User: What surface does this minibinder cover on the putative nuclease p44 from Clostridia?

Target: MREKVIEQKLRIEVKAKGGLALKFTSPGMAGVPDRIVLTSDGRVYFVELKAPGKHLSPRQVKISCLLEKLGHKVWVIDCLEKVEEFVDEIYSP

Starting binder: MKTVKTKIGNHTFTLEIDPVSPDELEISLYEDGKVLFTLEYTDDPKEAIEILKNGMKGVKLRWLSLSGLVLEIDLANGEVRQIN

Here is the predicted structure of the unmutated complex.
């Protein structure tokens, strides 16, 4: 499963709900999640796209903890089913 | 391209919203000319800007500055404030 296919599904499904899924980079902070999702009601989610069965590195774990202390949730998505699960979860009534 | 500057103490924060090509939007925050982060959308930038500014209820990202401030950034209007 290519990451491009996962990214495209995420972007399309988030946009269909009125949000934006964007690439996120921060040169001064190694290990940041590679995606950010903005919802129409103003919520922010960070998303790390991974190859199937891959896990966050120790650096990525530390950065995820920092982001959660700032009040941002971090998701790890490694397949198309988890994209659907993510979108269903964040737009659940 | 939209640019909004905010001074907090001795630091200048600049938010740029830049439709860099027909198929790409970049949103970047700088502290004194050094990039803190970049958001990149690989689709029609005009549509994305419309969604961000008119289809969303104030999207606020919290981030750490290089100088140790905790920032809150309104991604729709470019306003930056210190929250710590």
């Amino acid at each position: 499963m290519r990451e491009k296919v996962i990214e495209q599904k995420l972007r399309i499904e988030v946009k269909a709900k009125g949000g934006l899924a964007l690439k996120f980079t921060s040169p001064g902070m190694a290990g940041v999640p590679d995606r950010i999702v903005l919802t129409s009601d103003g919520r922010v989610y960070f998303v790390e796209l991974k190859a199937p069965g891959k896990h966050l590195s120790p650096r990525q774990v530390k950065i995820s903890c920092l982001l959660e202390k700032l009040g941002h949730k971090v998701w790890v998505i490694d397949c198309l089913e988890k994209v659907e699960e993510f979108v269903d979860e964040i737009y659940s009534p | 391209m939209k640019t909004v500057k905010t001074k907090i103490g001795n630091h200048t924060f600049t938010l740029e919203i830049d439709p860099v090509s027909p198929d790409e939007l970049e949103i970047s925050l700088y502290e004194d000319g050094k990039v803190l982060f970049t958001l990149e959308y690989t689709d029609d930038p005009k549509e994305a800007i419309e969604i961000l500014k008119n289809g969303m209820k104030g999207v606020k990202l919290r981030w750490l500055s290089l100088s140790g401030l905790v920032l809150e950034i309104d991604l729709a209007n470019g306003e930056v404030r210190q929250i710590n």

Reply: It covers an exposed strand edge, the largely hydrophobic sheet face beside it, and the flanking helices. The binder's fourth strand pairs with that edge at target K23 and T25. All structures and outcomes here come from computed predictions, not measurements.

User: Each step edits the reference, our best design so far. Does F37W+Y41F+E47D bind less well than the start?

Reply: No, predicted binding is about equal, so the reference stays. Binder F41 keeps its ring against target R11, L20 and L22, W37 still covers target F24, and D47 preserves the salt bridge to target K15. Similar chemistry seems tolerated.

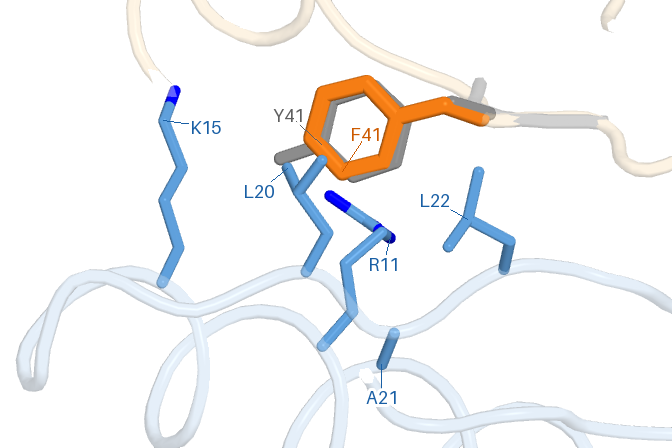
Y41F beside target R11, L20 and L22, with the old side chain gray, the new orange and target residues blue. The close-ups each come from a single predicted structure, whose polar contacts are dashed; the text counts only contacts that most of the models share.

User: What happens with L39W+T42Y+G55S?

Reply: Predicted binding deteriorates sharply. On the pairing strand, W39 keeps target L22, F24 and I36 and adds L38, while binder Y42 reaches target K23. However, binder K57 loses its backbone hydrogen bond to target S40. Tryptophan may crowd the interface, though its effect isn't isolated.

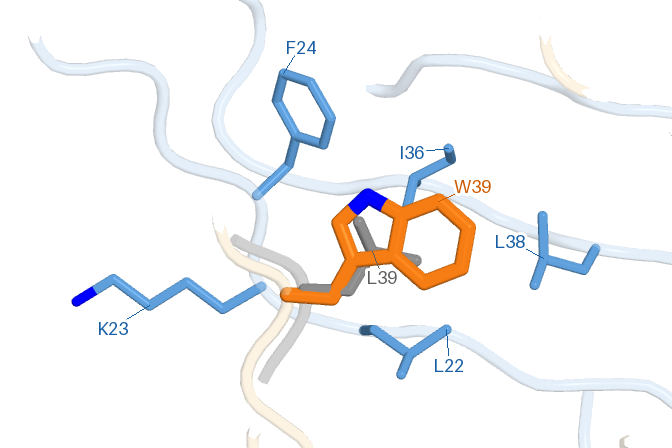
L39W among target L22, F24, I36 and L38.

User: Does binding get worse or better with L36Y+F37R+L39K?

Reply: Far worse, by prediction, and no reliable complex emerges. Binder F37 and L39 normally cover target F24 and its hydrophobic neighbours, where burying positive charges is probably costly.

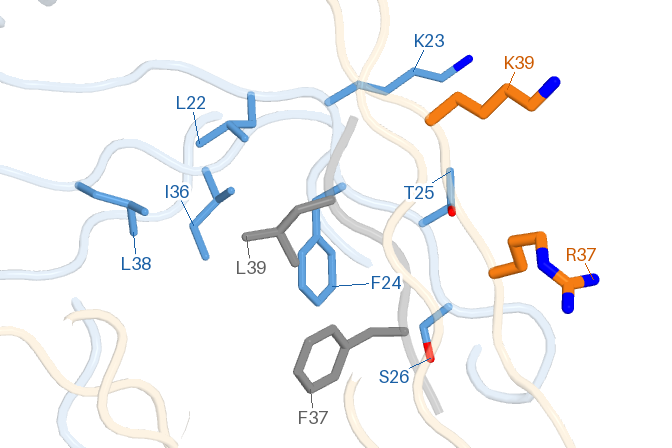
F37R+L39K overlaid on the reference pose, near target L22, F24 and I36.

User: Would switching to F37S+T42W+M56W improve the design?

Reply: No, it's a predicted setback. Binder loop residue M56 lies across target G19, L20 and L38 through S40, whereas W56 only grazes S40. Binder S37 still meets target F24, and W42 gains target E7, K23 and R35, apparently without compensating.

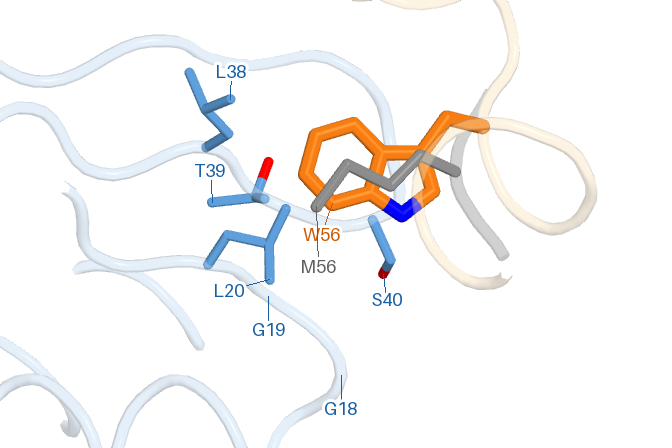
M56W beside target G19, L20, L38 and S40.

User: Is T38S+I51R+V59I harmful or helpful?

Reply: Roughly neutral in the model, so it isn't kept. Binder S38 retains the hydrogen bond to target T25, which needs only backbone atoms. On the binder's helix, R51 trades packing against target L20 for hydrogen bonds to the K15 and G19 backbone, perhaps an even exchange.

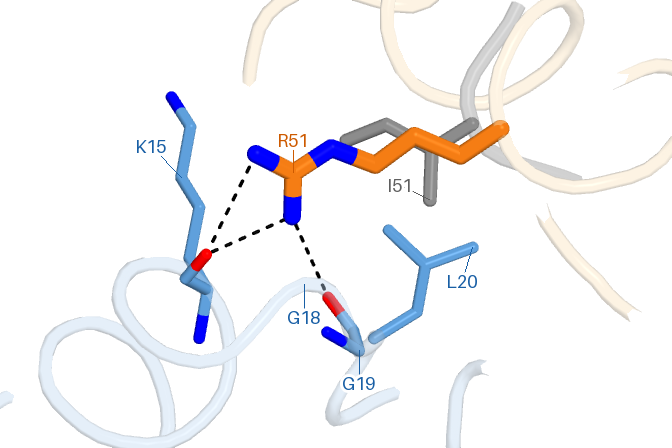
I51R near target K15, G18, G19 and L20.

User: Does L36P+L39S+G55S bind less well than the reference?

Reply: Yes, predicted binding is much poorer, with no dependable placement. Proline lacks a backbone NH and may disturb the strand's bond to target S26, while small, polar serine probably cannot replace binder L39 against target L22, F24 and I36.

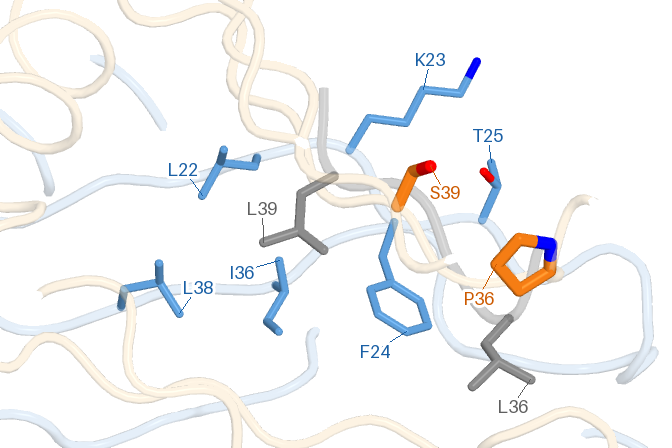
L36P+L39S overlaid on the reference pose, near target L22, F24, T25 and I36.

User: What happens when the binder carries F37I+Y41M+L52Q?

Reply: Modelled binding falls steeply. Binder M41 keeps target L20 and L22 but loses R11 and A21, and binder D43 loses its salt bridge to target K15, although binder D44 gains one. The missing rings may matter, as may polar Q52 near the target's leucines.

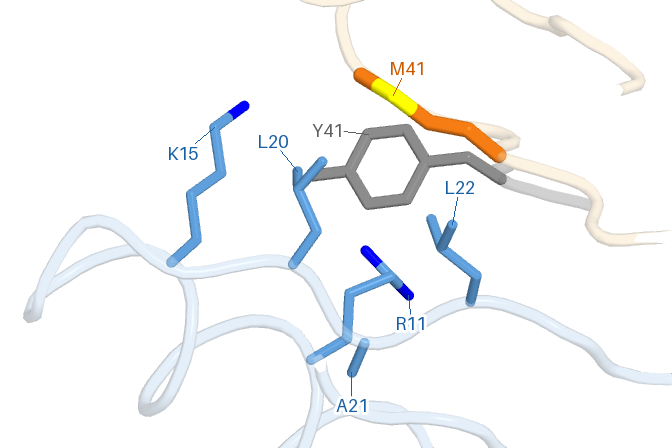
Y41M beside target R11, L20, A21 and L22.

User: Is binding worse or better with E47Q+G55I+G58D?

Reply: Most likely neither, the prediction says, so the start remains the reference. Binder Q47 replaces the salt bridge to target K15 with a hydrogen bond, suggesting that this charge is dispensable. Both edited loop positions still only skim the target.

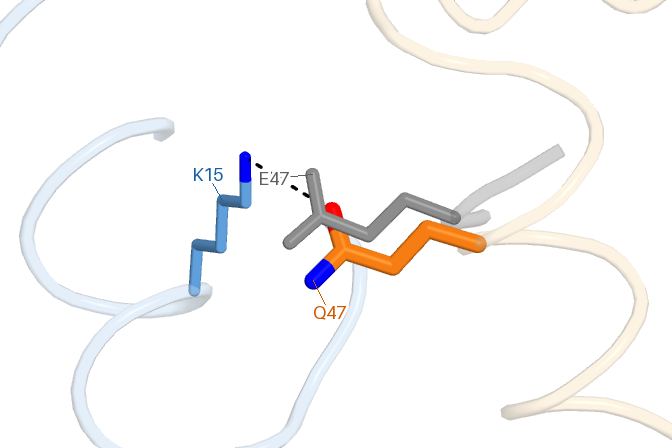
E47Q beside target K15.

User: Would swapping the reference for E40T+I51F+L64A improve things?

Reply: Yes, a predicted improvement, and it becomes the reference. On the helix, F51 leaves target K15, keeps L20, and spreads over G19, L38, T39 and S40. Binder T40 preserves the backbone pairing with target K23, while A64 largely withdraws from target L66 and L70. The ring's broader coverage plausibly helps, but the three edits come together.

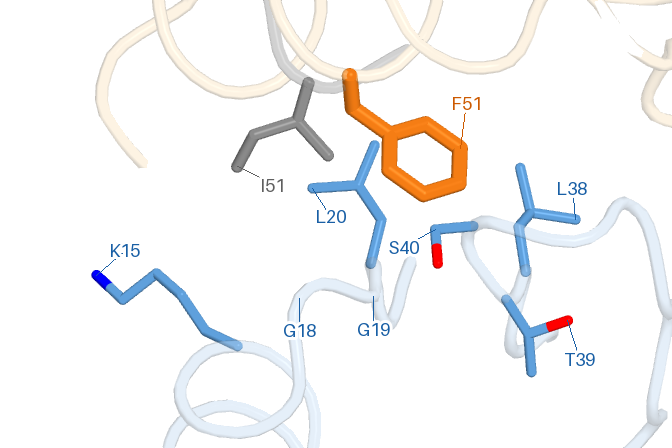
I51F among target K15, G19, L20, L38 and S40.

User: Is G55I+W63F+A64L harmful or helpful to the complex?

Reply: Helpful, as modelled, and all three carry forward. On the binder's fifth strand, F63 keeps target F24, M29 and L67, trading V32 for S26. Restored L64 meets target M29 and L66, while I55 remains peripheral. A smaller ring beside a leucine may fit this hydrophobic patch better.

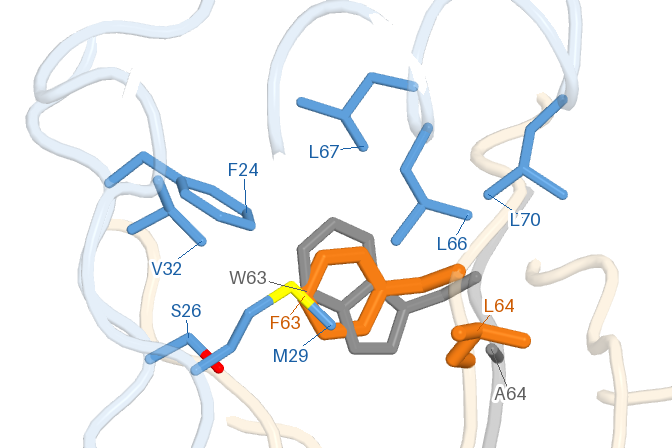
W63F+A64L near target F24, M29, L66 and L67.

User: Does A48R+R62Q+F63A bind less well than this new reference?

Reply: Yes, far less well by prediction, with no trustworthy bound arrangement. Alanine removes the ring covering target F24, M29 and L67, and binder R48 puts bulk and charge near target L20. Either could be responsible.

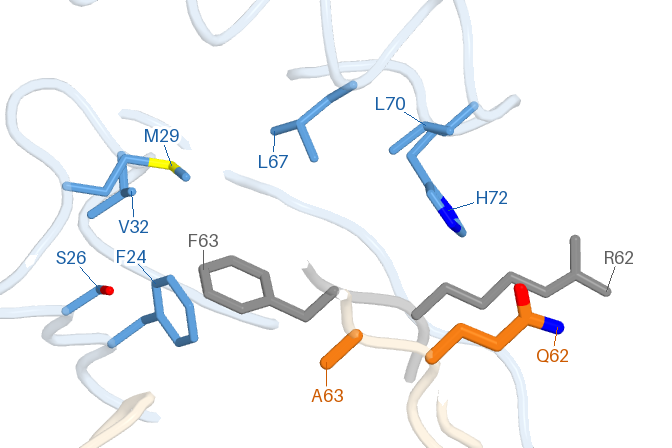
R62Q+F63A overlaid on the reference pose, near target F24, M29, L70 and H72.

User: What does Y41D+A48G+R62L do to binding?

Reply: It is expected to weaken. Binder D41 loses target L20, and L62 keeps its packing but cannot make arginine's hydrogen bond to the target L70 backbone. Aspartate probably suits a leucine surface poorly, and glycine may loosen the binder's helix.

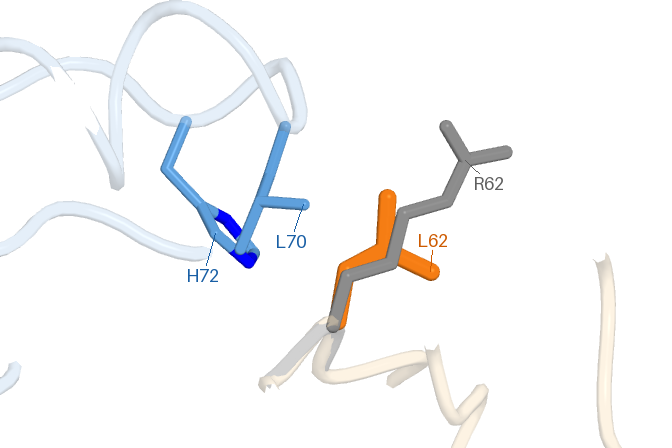
R62L beside target L70 and H72.

User: Does T38I+T40R+V59L make binding worse or better?

Reply: Neither, as computed, and the reference stands. Binder I38 and R40 maintain the backbone pairing with target T25 and K23. In the loop, L59 adds target G42 and V44 to its L38 contact without evident benefit.

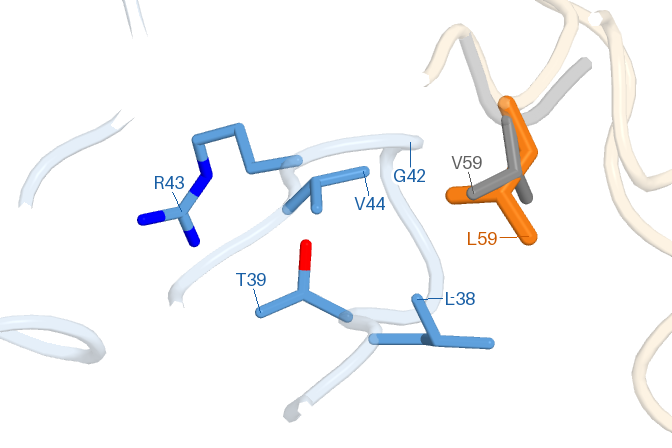
V59L near target L38, G42 and V44.

User: Would Y41T+E47D+L75D be an upgrade?

Reply: No, a large predicted setback. Binder T41 loses target L20, D47 lets go of target K15, and D75 scarcely reaches target L38. Since E47D is tolerated in the first step, the lost hydrophobic packing seems the likelier cause.

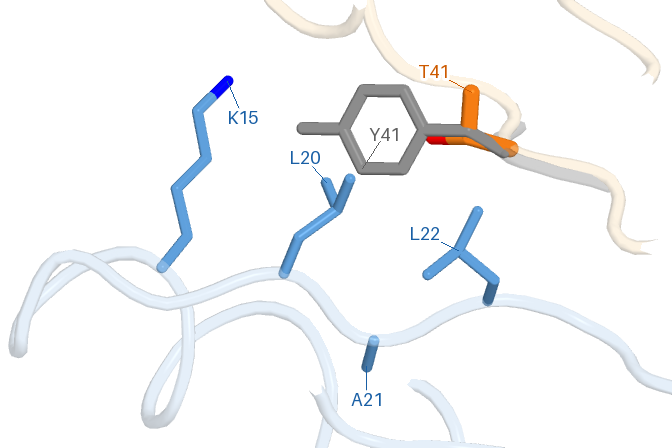
Y41T beside target K15, L20 and L22.

User: Is L36K+Y41M+E47L harmful or helpful?

Reply: Very harmful, in the prediction. Binder L47 cannot form the salt bridge to target K15, and binder F51 and V59 lose target L38. M41 still touches target L20 and L22, so its own contacts don't explain the drop.

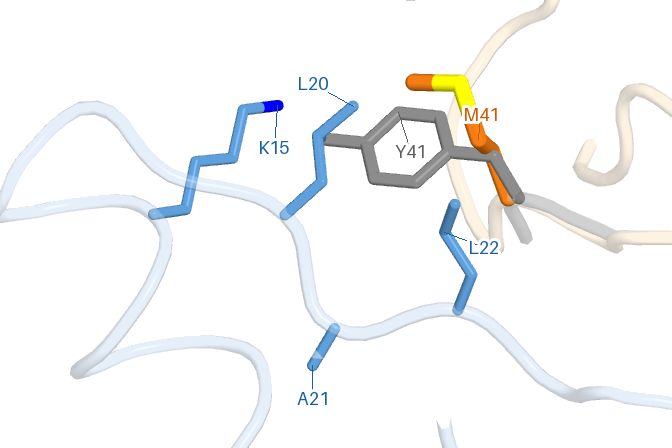
Y41M near target K15, L20 and L22.

User: Does F37N+V59A+L61E bind less well than the reference?

Reply: Yes, predicted binding is far weaker, and the binder's position is uncertain. Binder L61 normally rests against target I36, F46 and H72, probably a poor place for a carboxylate. N37 and A59 also offer less hydrophobic surface to target F24 and L38.

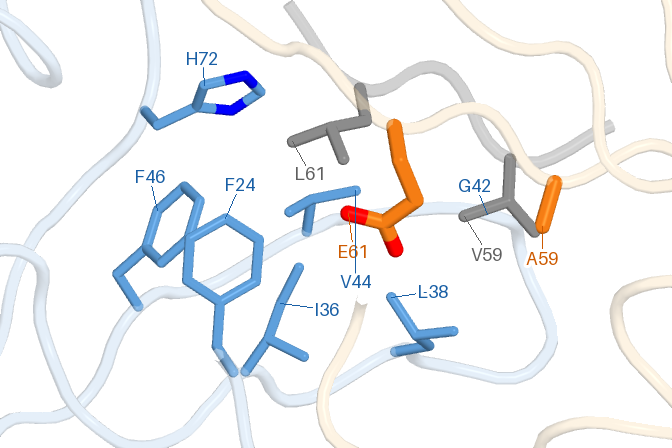
V59A+L61E overlaid on the reference pose, near target I36, L38, F46 and H72.

User: Which design comes out best?

Reply: The predictions favor the start plus E40T+I51F+G55I+W63F, whose interface is modelled with confidence.

Final binder: MKTVKTKIGNHTFTLEIDPVSPDELEISLYEDGKVLFTLTYTDDPKEAIEFLKNIMKGVKLRFLSLSGLVLEIDLANGEVRQIN

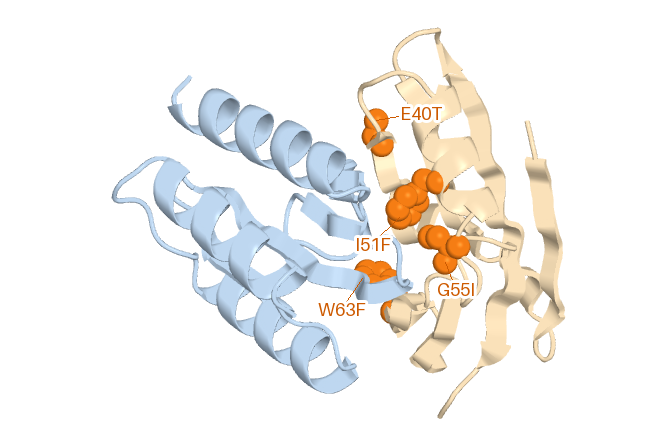
The final complex, with the target pale blue, the binder pale orange and side chains that differ from the start as orange spheres.

User: What does this target want from a binder?

Reply: The predictions favor a strand paired with target K23 and T25, flanked by hydrophobic packing, though grouped edits make each preference an inference. Binder positions 38 and 40 pair through their backbone and accept varied side chains. The preferred packing uses a ring at binder 37 over target F24, leucine at 39, and tyrosine or phenylalanine at 41 over target L20 and L22.

The binder's F51 extends coverage toward target L38, while its L61, F63 and L64 cover the patch around target F46, M29 and L66. At the rim, the models favor an acidic or polar binder residue 47 facing target K15, and binder R62 bonding to the target's backbone.

They disfavor charged, small polar or oversized residues at binder 39, losing the ring at 37, 41 or 63, and acids at 61 or 75. Extra contacts at the edge don't appear to repay lost central packing.